# A helical minibinder against a PDEase domain-containing protein

The starting design was a 78-residue minibinder that lay across a largely helical surface of its target, a PDEase domain-containing protein from Euteleostomi. All structures and binding outcomes described here were predicted, and none was measured.

Target sequence: MADGGYNAKSRTHRSLLLCLLMTSCDLSDQTKGWKTTRKIAELIYKEFFSQGDLEKAMGNRPSEMMDREKAYIPELQISFMEHIAMPIYKLLSELFPAATELFDRVSANKEQWTKVSHKFTIRGLPSNNSLDFLDQEYELLQAQGAFGSDHCLNGCLDDTDGGQCQ

Starting binder sequence: NSSDEEQNAIEDQKQLKIIQENYEIYQKALANIPEVSKKYESGAASREEYLKATLGAAQTLFRYLRLKRQFREVVYSR

Modelled complex:
């Protein structure tokens, strides 16, 4: 489909290309720097666990990724990045070589989750709902605001619910 | 009003069932990726097949998450 097989007259190829582009936009949080990616994960899992708590209160069993008693965040992130995000950005980079940087960032972030996983000794989140302890350089050098060099996209965290598509 | 509460409970259980069905679709799509990836690397699956599998898994995940967000918004708006 990419180099050897893309046919602009093929409706199937155009549909797949559009889907690839839209999905890569939806996953773009995974292409940011480690400090940003870590903070976004903190917000996402805080939201997921809040939803899982609601479901438990209603007498239902939440999925593993939304259950603060079962979710092991590094493993969930590694699996998602390895099986979904990295393949998508790899295929995107084969069509648009400029996107190679995005794939490299996703790959680096996945490796960073692997490296810091030994510090993660609990299911769910720490009692302070923060993942800052995973960034030794951040803690040793200097604590900055809640986010890295970029603005928080919305700047407000109290209306963040589930399923982020940024 | 107890009639509204009863109708809300019925709608909530129906929506929770739809959400669970979509999670199962996502889980099946995710579980298929390692096999399709191996086939793609060996040449046994086309690039198109690999794209459809990975994009399909991403899309089912996002649909599931969107349904859960919408459900939470409805419940908390009461």
């Amino acid at each position: 489909m990419a180099d050897g097989g893309y046919n602009a007259k093929s409706r199937t190829h155009r549909s797949l290309l559009l889907c690839l582009l839209m999905t890569s936009c939806d996953l773009s949080d995974q292409t940011k720097g480690w400090k940003t990616t870590r903070k976004i994960a903190e917000l996402i899992y805080k939201e997921f666990f809040s939803q899982g708590d609601l479901e438990k209160a209603m007498g239902n069993r939440p999925s593993e990724m939304m259950d603060r008693e079962k979710a092991y965040i590094p493993e969930l992130q590694i699996s998602f990045m390895e099986h979904i995000a990295m393949p998508i950005y790899k295929l995107l980079s084969e069509l648009f070589p400029a996107a190679t940087e995005l794939f490299d960032r996703v790959s680096a972030n996945k490796e960073q989750w692997t490296k810091v996983s030994h510090k993660f000794t609990i299911r769910g989140l720490p009692s302070n709902n923060s993942l800052d302890f995973l960034d030794q350089e951040y803690e040793l050098l200097q604590a900055q605001g809640a986010f890295g060099s970029d603005h928080c996209l919305n700047g407000c965290l109290d209306d963040t619910d589930g399923g982020q598509c940024q | 009003n107890s009639s509204d509460e009863e109708q809300n409970a019925i709608e909530d259980q129906k929506q929770l069932k739809i959400i669970q069905e979509n999670y199962e679709i996502y889980q099946k799509a995710l579980a298929n990726i390692p096999e399709v990836s191996k086939k793609y690397e060996s040449g046994a699956a086309s690039r198109e097949e690999y794209l459809k599998a990975t994009l399909g898994a991403a899309q089912t995940l996002f649909r599931y998450l969107r349904l859960k967000r919408q459900f939470r918004e409805v419940v908390y708006s009461r």

Helix 2 of the binder supplied most of the interface. Its early and middle turns, including L51, L55 and L61, covered a hydrophobic patch formed by target L20, F80, I88 and L91. Farther along, binder K68 and R72 formed salt bridges with target E55 and E47, and binder F71 rested on target M58. Helix 1 ran alongside, touching target S63, M65, H83 and I84.

Each mutant was compared with the reference, the best design up to that point. Replacements always refer to binder residues.

## The central patch and the start of helix 2

I33->V/F62->N was computed to be neutral, and the starting design remained the reference. Valine kept the contact with target H83. Binder F62 had lain against target D26 and L27, whereas asparagine only grazed D26, suggesting that the aromatic ring was dispensable.

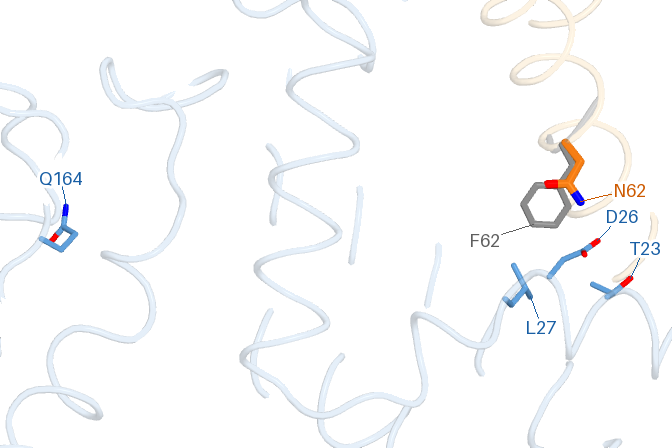
Binder F62->N near target T23, D26 and L27, with the old side chain in gray, the new one in orange and target residues in blue. The close-ups each come from a single predicted structure, whose polar contacts are dashed; a bond that most other predictions lack is treated as absent in the text.

L51->V/K52->F was computed to be favorable and became the reference. The shorter valine left target M1 and L20, kept L91 and picked up L16. Phenylalanine only brushed target L16, which lysine had packed against, and binder Q59 gained a hydrogen bond to target T23. The helix may have settled more comfortably, although the two replacements were not tested separately.

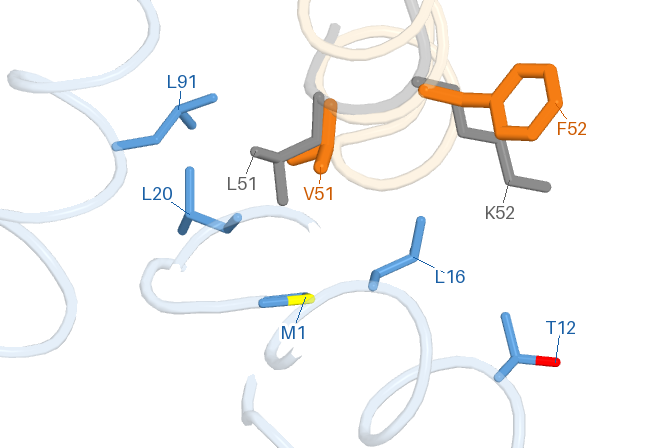
Binder L51->V/K52->F with target M1, T12, L16, L20 and L91.

E48->Y/A58->L was computed to be unfavorable and was dropped. Tyrosine exchanged a hydrogen bond to target H13 for one to the backbone of target G5. Leucine pressed against target T23, L27, F80 and I84, where alanine had made little contact, but binder V51 and A57 lost their contacts with target L16 and I84, respectively. The added bulk may have displaced neighboring parts of the helix.

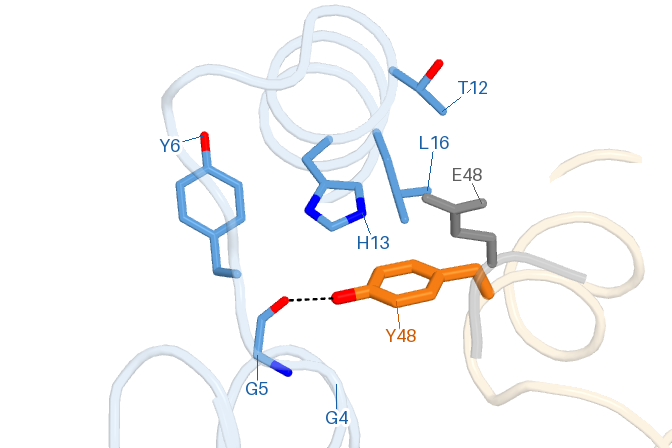
Binder E48->Y near target G5, H13 and L16.

For L61->D/Y64->I, the computed effect was strongly unfavorable, and the reference stood. Aspartate scarcely reached target F80, against which leucine had packed. Isoleucine lost the tyrosine's hydrogen bond to target S63 and its packing with M65 and M66. Either a charge beside a nonpolar surface or the missing tyrosine could account for the decline.

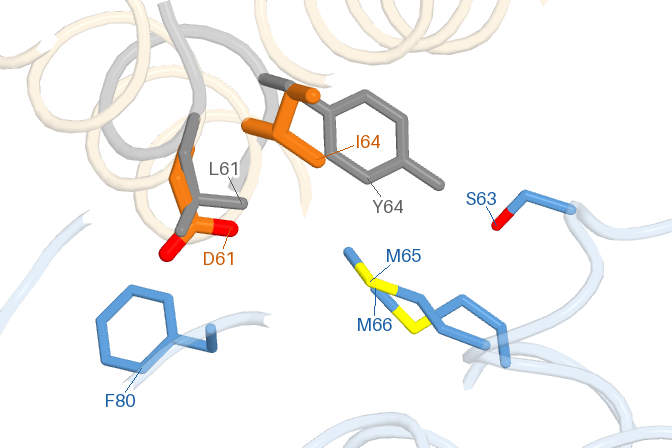
Binder L61->D/Y64->I with target S63, M65, M66 and F80.

## Helix 1 and the charged contacts of helix 2

I33->Y/P34->K was computed to be strongly favorable, and both replacements joined V51 and F52 in the reference. Both positions still touched target H83, but tyrosine also reached target P87, plausibly because aromatic rings pack well against proline. Replacing proline may also have regularized binder helix 1. Elsewhere, binder Q13 gained a hydrogen bond to the backbone of target M58, while binder L30 and L55 gave up some packing.

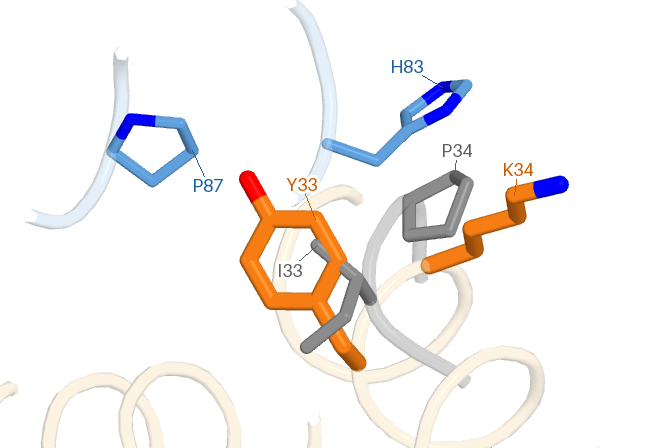
Binder I33->Y/P34->K beside target H83 and P87.

Y33->H/K68->E made no clear computed difference and was not retained. Histidine preserved the packing with target H83 and P87 and hydrogen-bonded to the H83 backbone. Glutamate replaced the salt bridge to target E55 with a close approach of like charges, but formed a hydrogen bond to target Q51. The new bonds may have offset the repulsion.

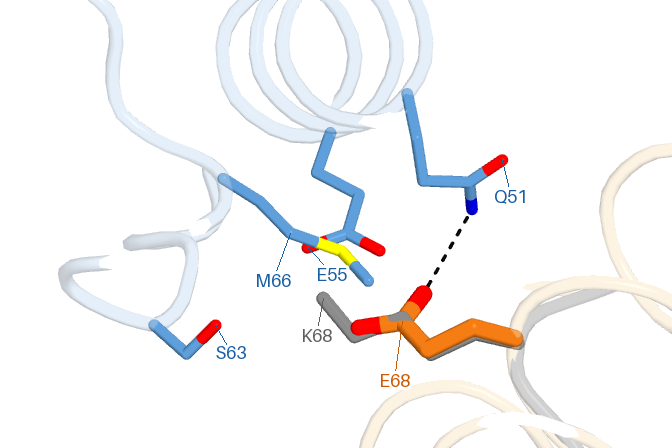
Binder K68->E among target Q51, E55, S63 and M66.

R47->E/L61->Y was likewise computed to be neutral, leaving the reference in place. Arginine had formed salt bridges with target D3 and E94; glutamate instead bonded to the backbone of target A2 and sat near the like-charged E94. Tyrosine kept the contact with target F80 and added M65. Tolerance of the charge reversal suggested that these salt bridges contributed little.

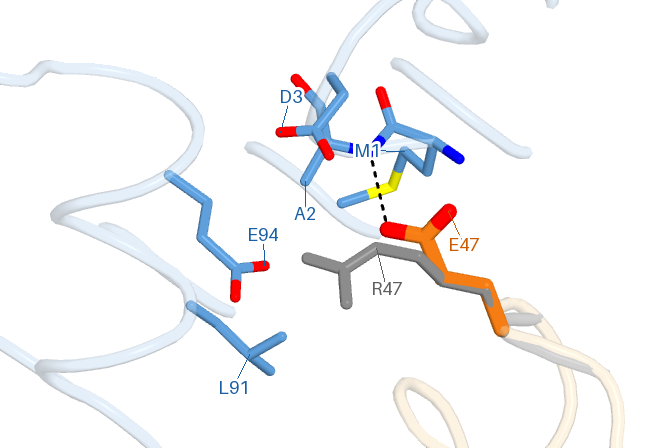
Binder R47->E near target A2, D3, L91 and E94.

## The two ends of helix 2

Y26->I/F71->M was computed to be strongly unfavorable and was discarded. Binder Y26 had lightly touched target M65 and I84, and binder F71 had rested on target M58; neither new side chain held a stable contact. The binder shifted, and its Q13 lost hydrogen bonds to target M58 and N60 as its Q20 gained one to target E55. One or both rings may have helped maintain the pose.

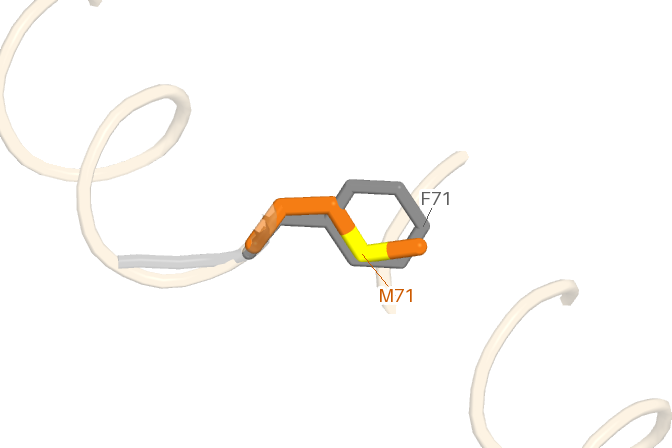
Binder F71->M, with the old binder laid onto the new pose and no target residue near enough to be drawn.

The computed effect of R47->Y/F71->W was neutral, so neither replacement was kept. Tyrosine traded the arginine's salt bridges for a hydrogen bond to target E94 and packing with A2 and L91. Tryptophan retained target M58 and spread onto Q51, L54 and E55, yet the broader contact brought no predicted advantage.

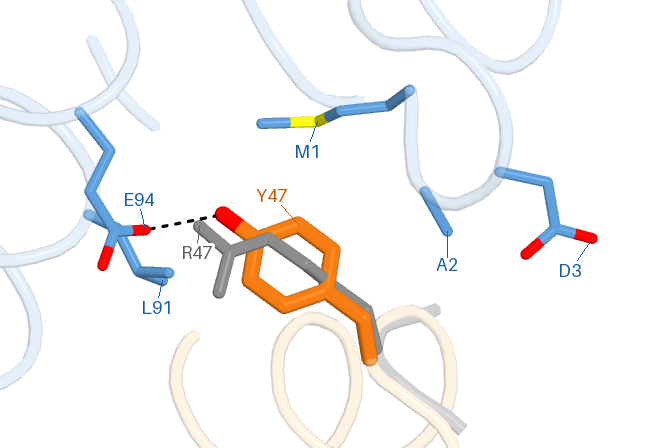
Binder R47->Y with target A2, D3, L91 and E94.

Q59->S/F71->W was also computed to be on a par with the reference, which stayed unchanged. Serine gave up the glutamine's hydrogen bond to target T23 and its contact with C19, while tryptophan again covered target L54, E55 and M58. Since both tryptophan mutants were neutral, the hydrogen bond appeared nonessential.

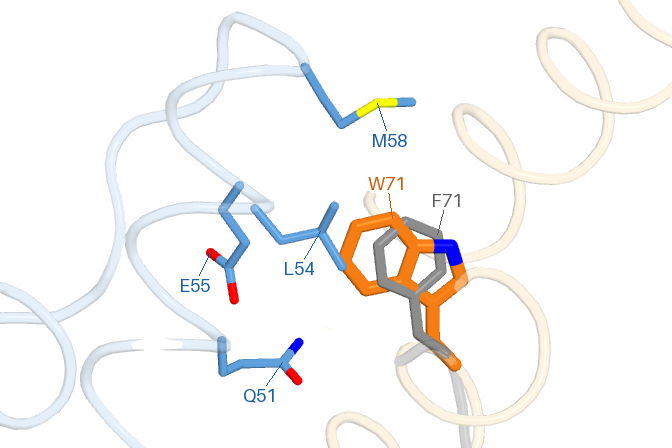
Binder F71->W beside target Q51, L54, E55 and M58.

With R47->Y/F62->L, computation again showed no clear change, and the reference was kept. Tyrosine repeated its contacts with target A2, L91 and E94. Leucine touched target D26 but no longer L27, in keeping with the earlier tolerance of asparagine at binder position 62.

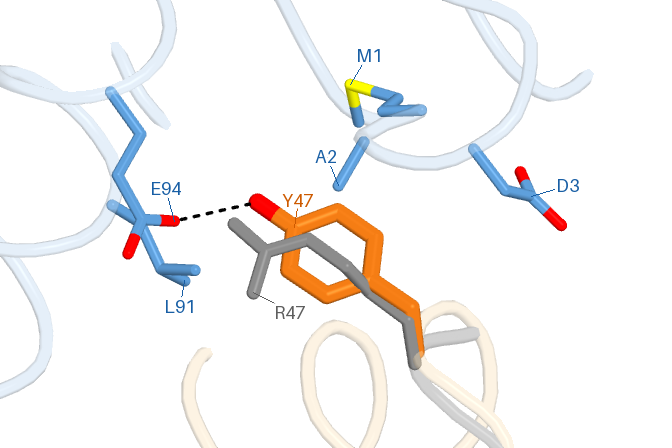
Binder R47->Y near target M1, A2, D3, L91 and E94.

## The middle of helix 2

A58->V/F71->V was computed to be unfavorable and was set aside. Binder V58 added target T23 and I84 to the alanine's contact with I88, whereas binder V71 fell short of target M58. Binder Q13 also lost its hydrogen bond to target N60. Crowding at the center, loss of the aromatic ring, or both could explain the result.

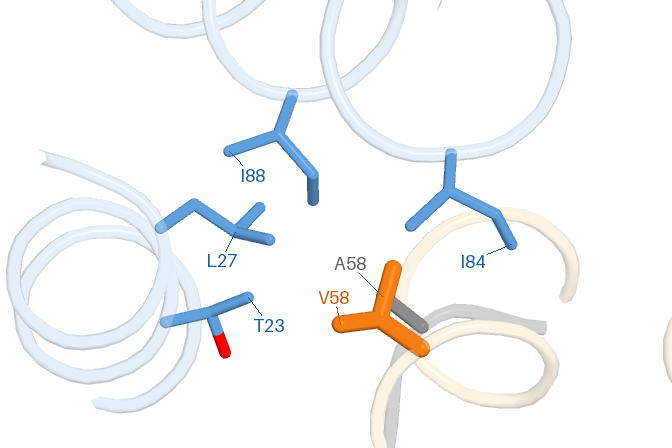
Binder A58->V among target T23, L27, I84 and I88.

L61->Y/F62->L was computed to be neither favorable nor unfavorable and was not carried forward. Tyrosine lay against target F80 and M65, and leucine this time preserved the contacts with both target D26 and L27. This stretch of the binder seemed to accept aliphatic and aromatic side chains alike.

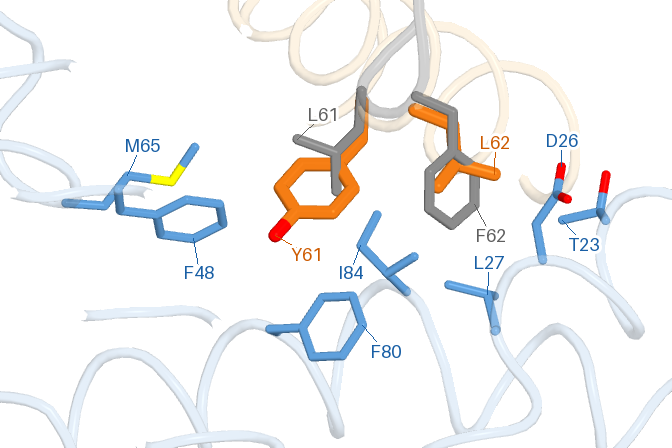
Binder L61->Y/F62->L with target D26, L27, M65 and F80.

The computed outcome of Y50->M/A58->F was unfavorable, and the reference held. Methionine kept the tyrosine's contact with target L91. Phenylalanine met target T23, L27 and I84 instead of I88, while the distant binder Q13 lost its hydrogen bonds to target M58 and N60. Every enlargement of binder A58 had thus accompanied a decline, suggesting limited room, although each came with another replacement.

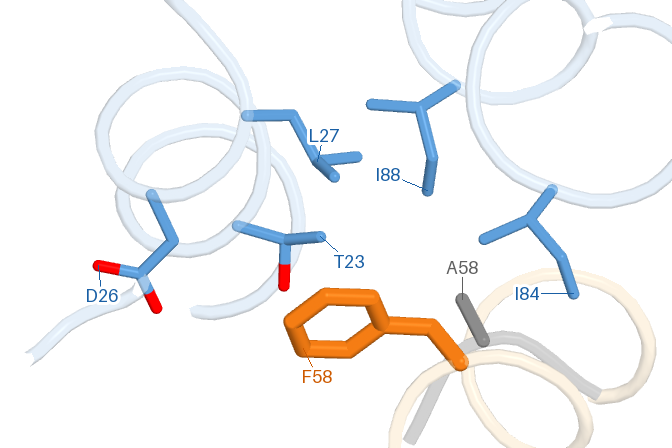
Binder A58->F near target T23, D26, L27, I84 and I88.

## The flanks of the interface

F52->K/Y76->N was computed to be neutral and was not adopted. The restored lysine packed against target L16 as phenylalanine had, and asparagine lost the tyrosine's hydrogen bond to target S50. This hinted that V51 mattered more than F52 in the binder's earlier gain, though the reversion was not tested alone.

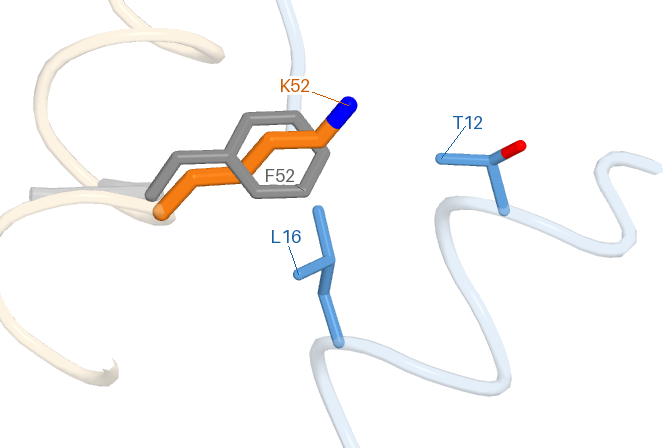
Binder F52->K beside target T12 and L16.

L16->H/Y33->L was computed to be unfavorable and left the reference unchanged. Histidine hydrogen-bonded to target E55 but lost the original leucine's packing with target M58. At binder position 33, leucine touched target H83 without reaching P87, like the earlier isoleucine and valine. The result fitted a preference for a ring there, although the polar replacement at binder position 16 may also have contributed.

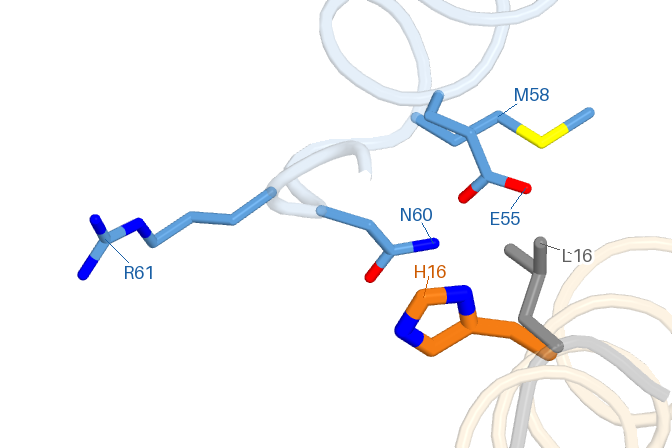
Binder L16->H with target E55, M58, N60 and R61.

## The leucines over the central patch

L55->D/R69->A was computed to be strongly unfavorable and was rejected. Binder position 69 had no stable target contact before or after. Aspartate stayed against target C19 and hydrogen-bonded to T23, but lost the leucine's packing with target L20. The likeliest cause was the cost of stripping water from a carboxylate in a hydrophobic patch.

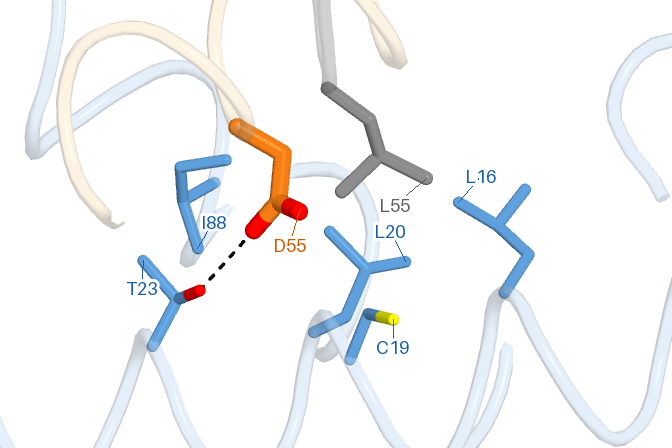
Binder L55->D among target L16, C19, L20, T23 and I88.

L61->H/R69->K had a neutral computed effect and did not displace the reference. Histidine kept the contact with target F80 and added I84, while lysine, like arginine, did not engage the target. Binder position 61 had therefore accepted leucine, tyrosine and histidine, all of which packed against target F80.

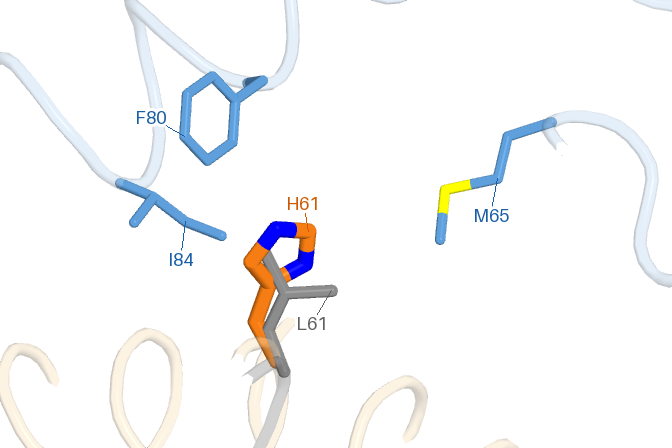
Binder L61->H near target M65, F80 and I84.

## The interface as a whole

The best design carried I33->Y/P34->K/L51->V/K52->F. It was computed to be far more favorable than the starting design, and its interface was predicted with confidence.

Final binder sequence: NSSDEEQNAIEDQKQLKIIQENYEIYQKALANYKEVSKKYESGAASREEYVFATLGAAQTLFRYLRLKRQFREVVYSR

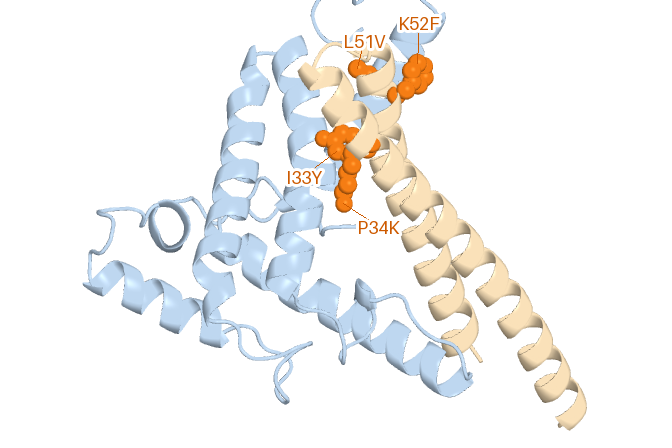
The whole final complex, with the target in pale blue, the binder in pale orange and side chains that differ from the start as orange spheres.

Because replacements came in pairs, preferences at single positions remain inferences. On binder helix 1, the predictions favored a tyrosine or histidine at 33 spanning target H83 and P87, together with lysine in place of proline at 34. They also favored keeping binder Q13 and L16 against target M58 and N60. On helix 2, they favored a compact valine at 51, leucine at 55 against target C19 and L20, and a small alanine at 58. Binder position 61 was best served by a side chain able to pack against target F80, and position 71 by an aromatic ring on target M58. Binder Y26 and Y64 appeared worth keeping, since each was removed only in a strongly unfavorable mutant.

Binder positions 47, 52, 59, 62, 68 and 76 tolerated the replacements that tested their contacts, including charge reversal at 47 and 68. The predictions disfavored designs with aspartate at 55 or 61, added bulk at 58, or no ring at 71, even when those designs formed new contacts elsewhere.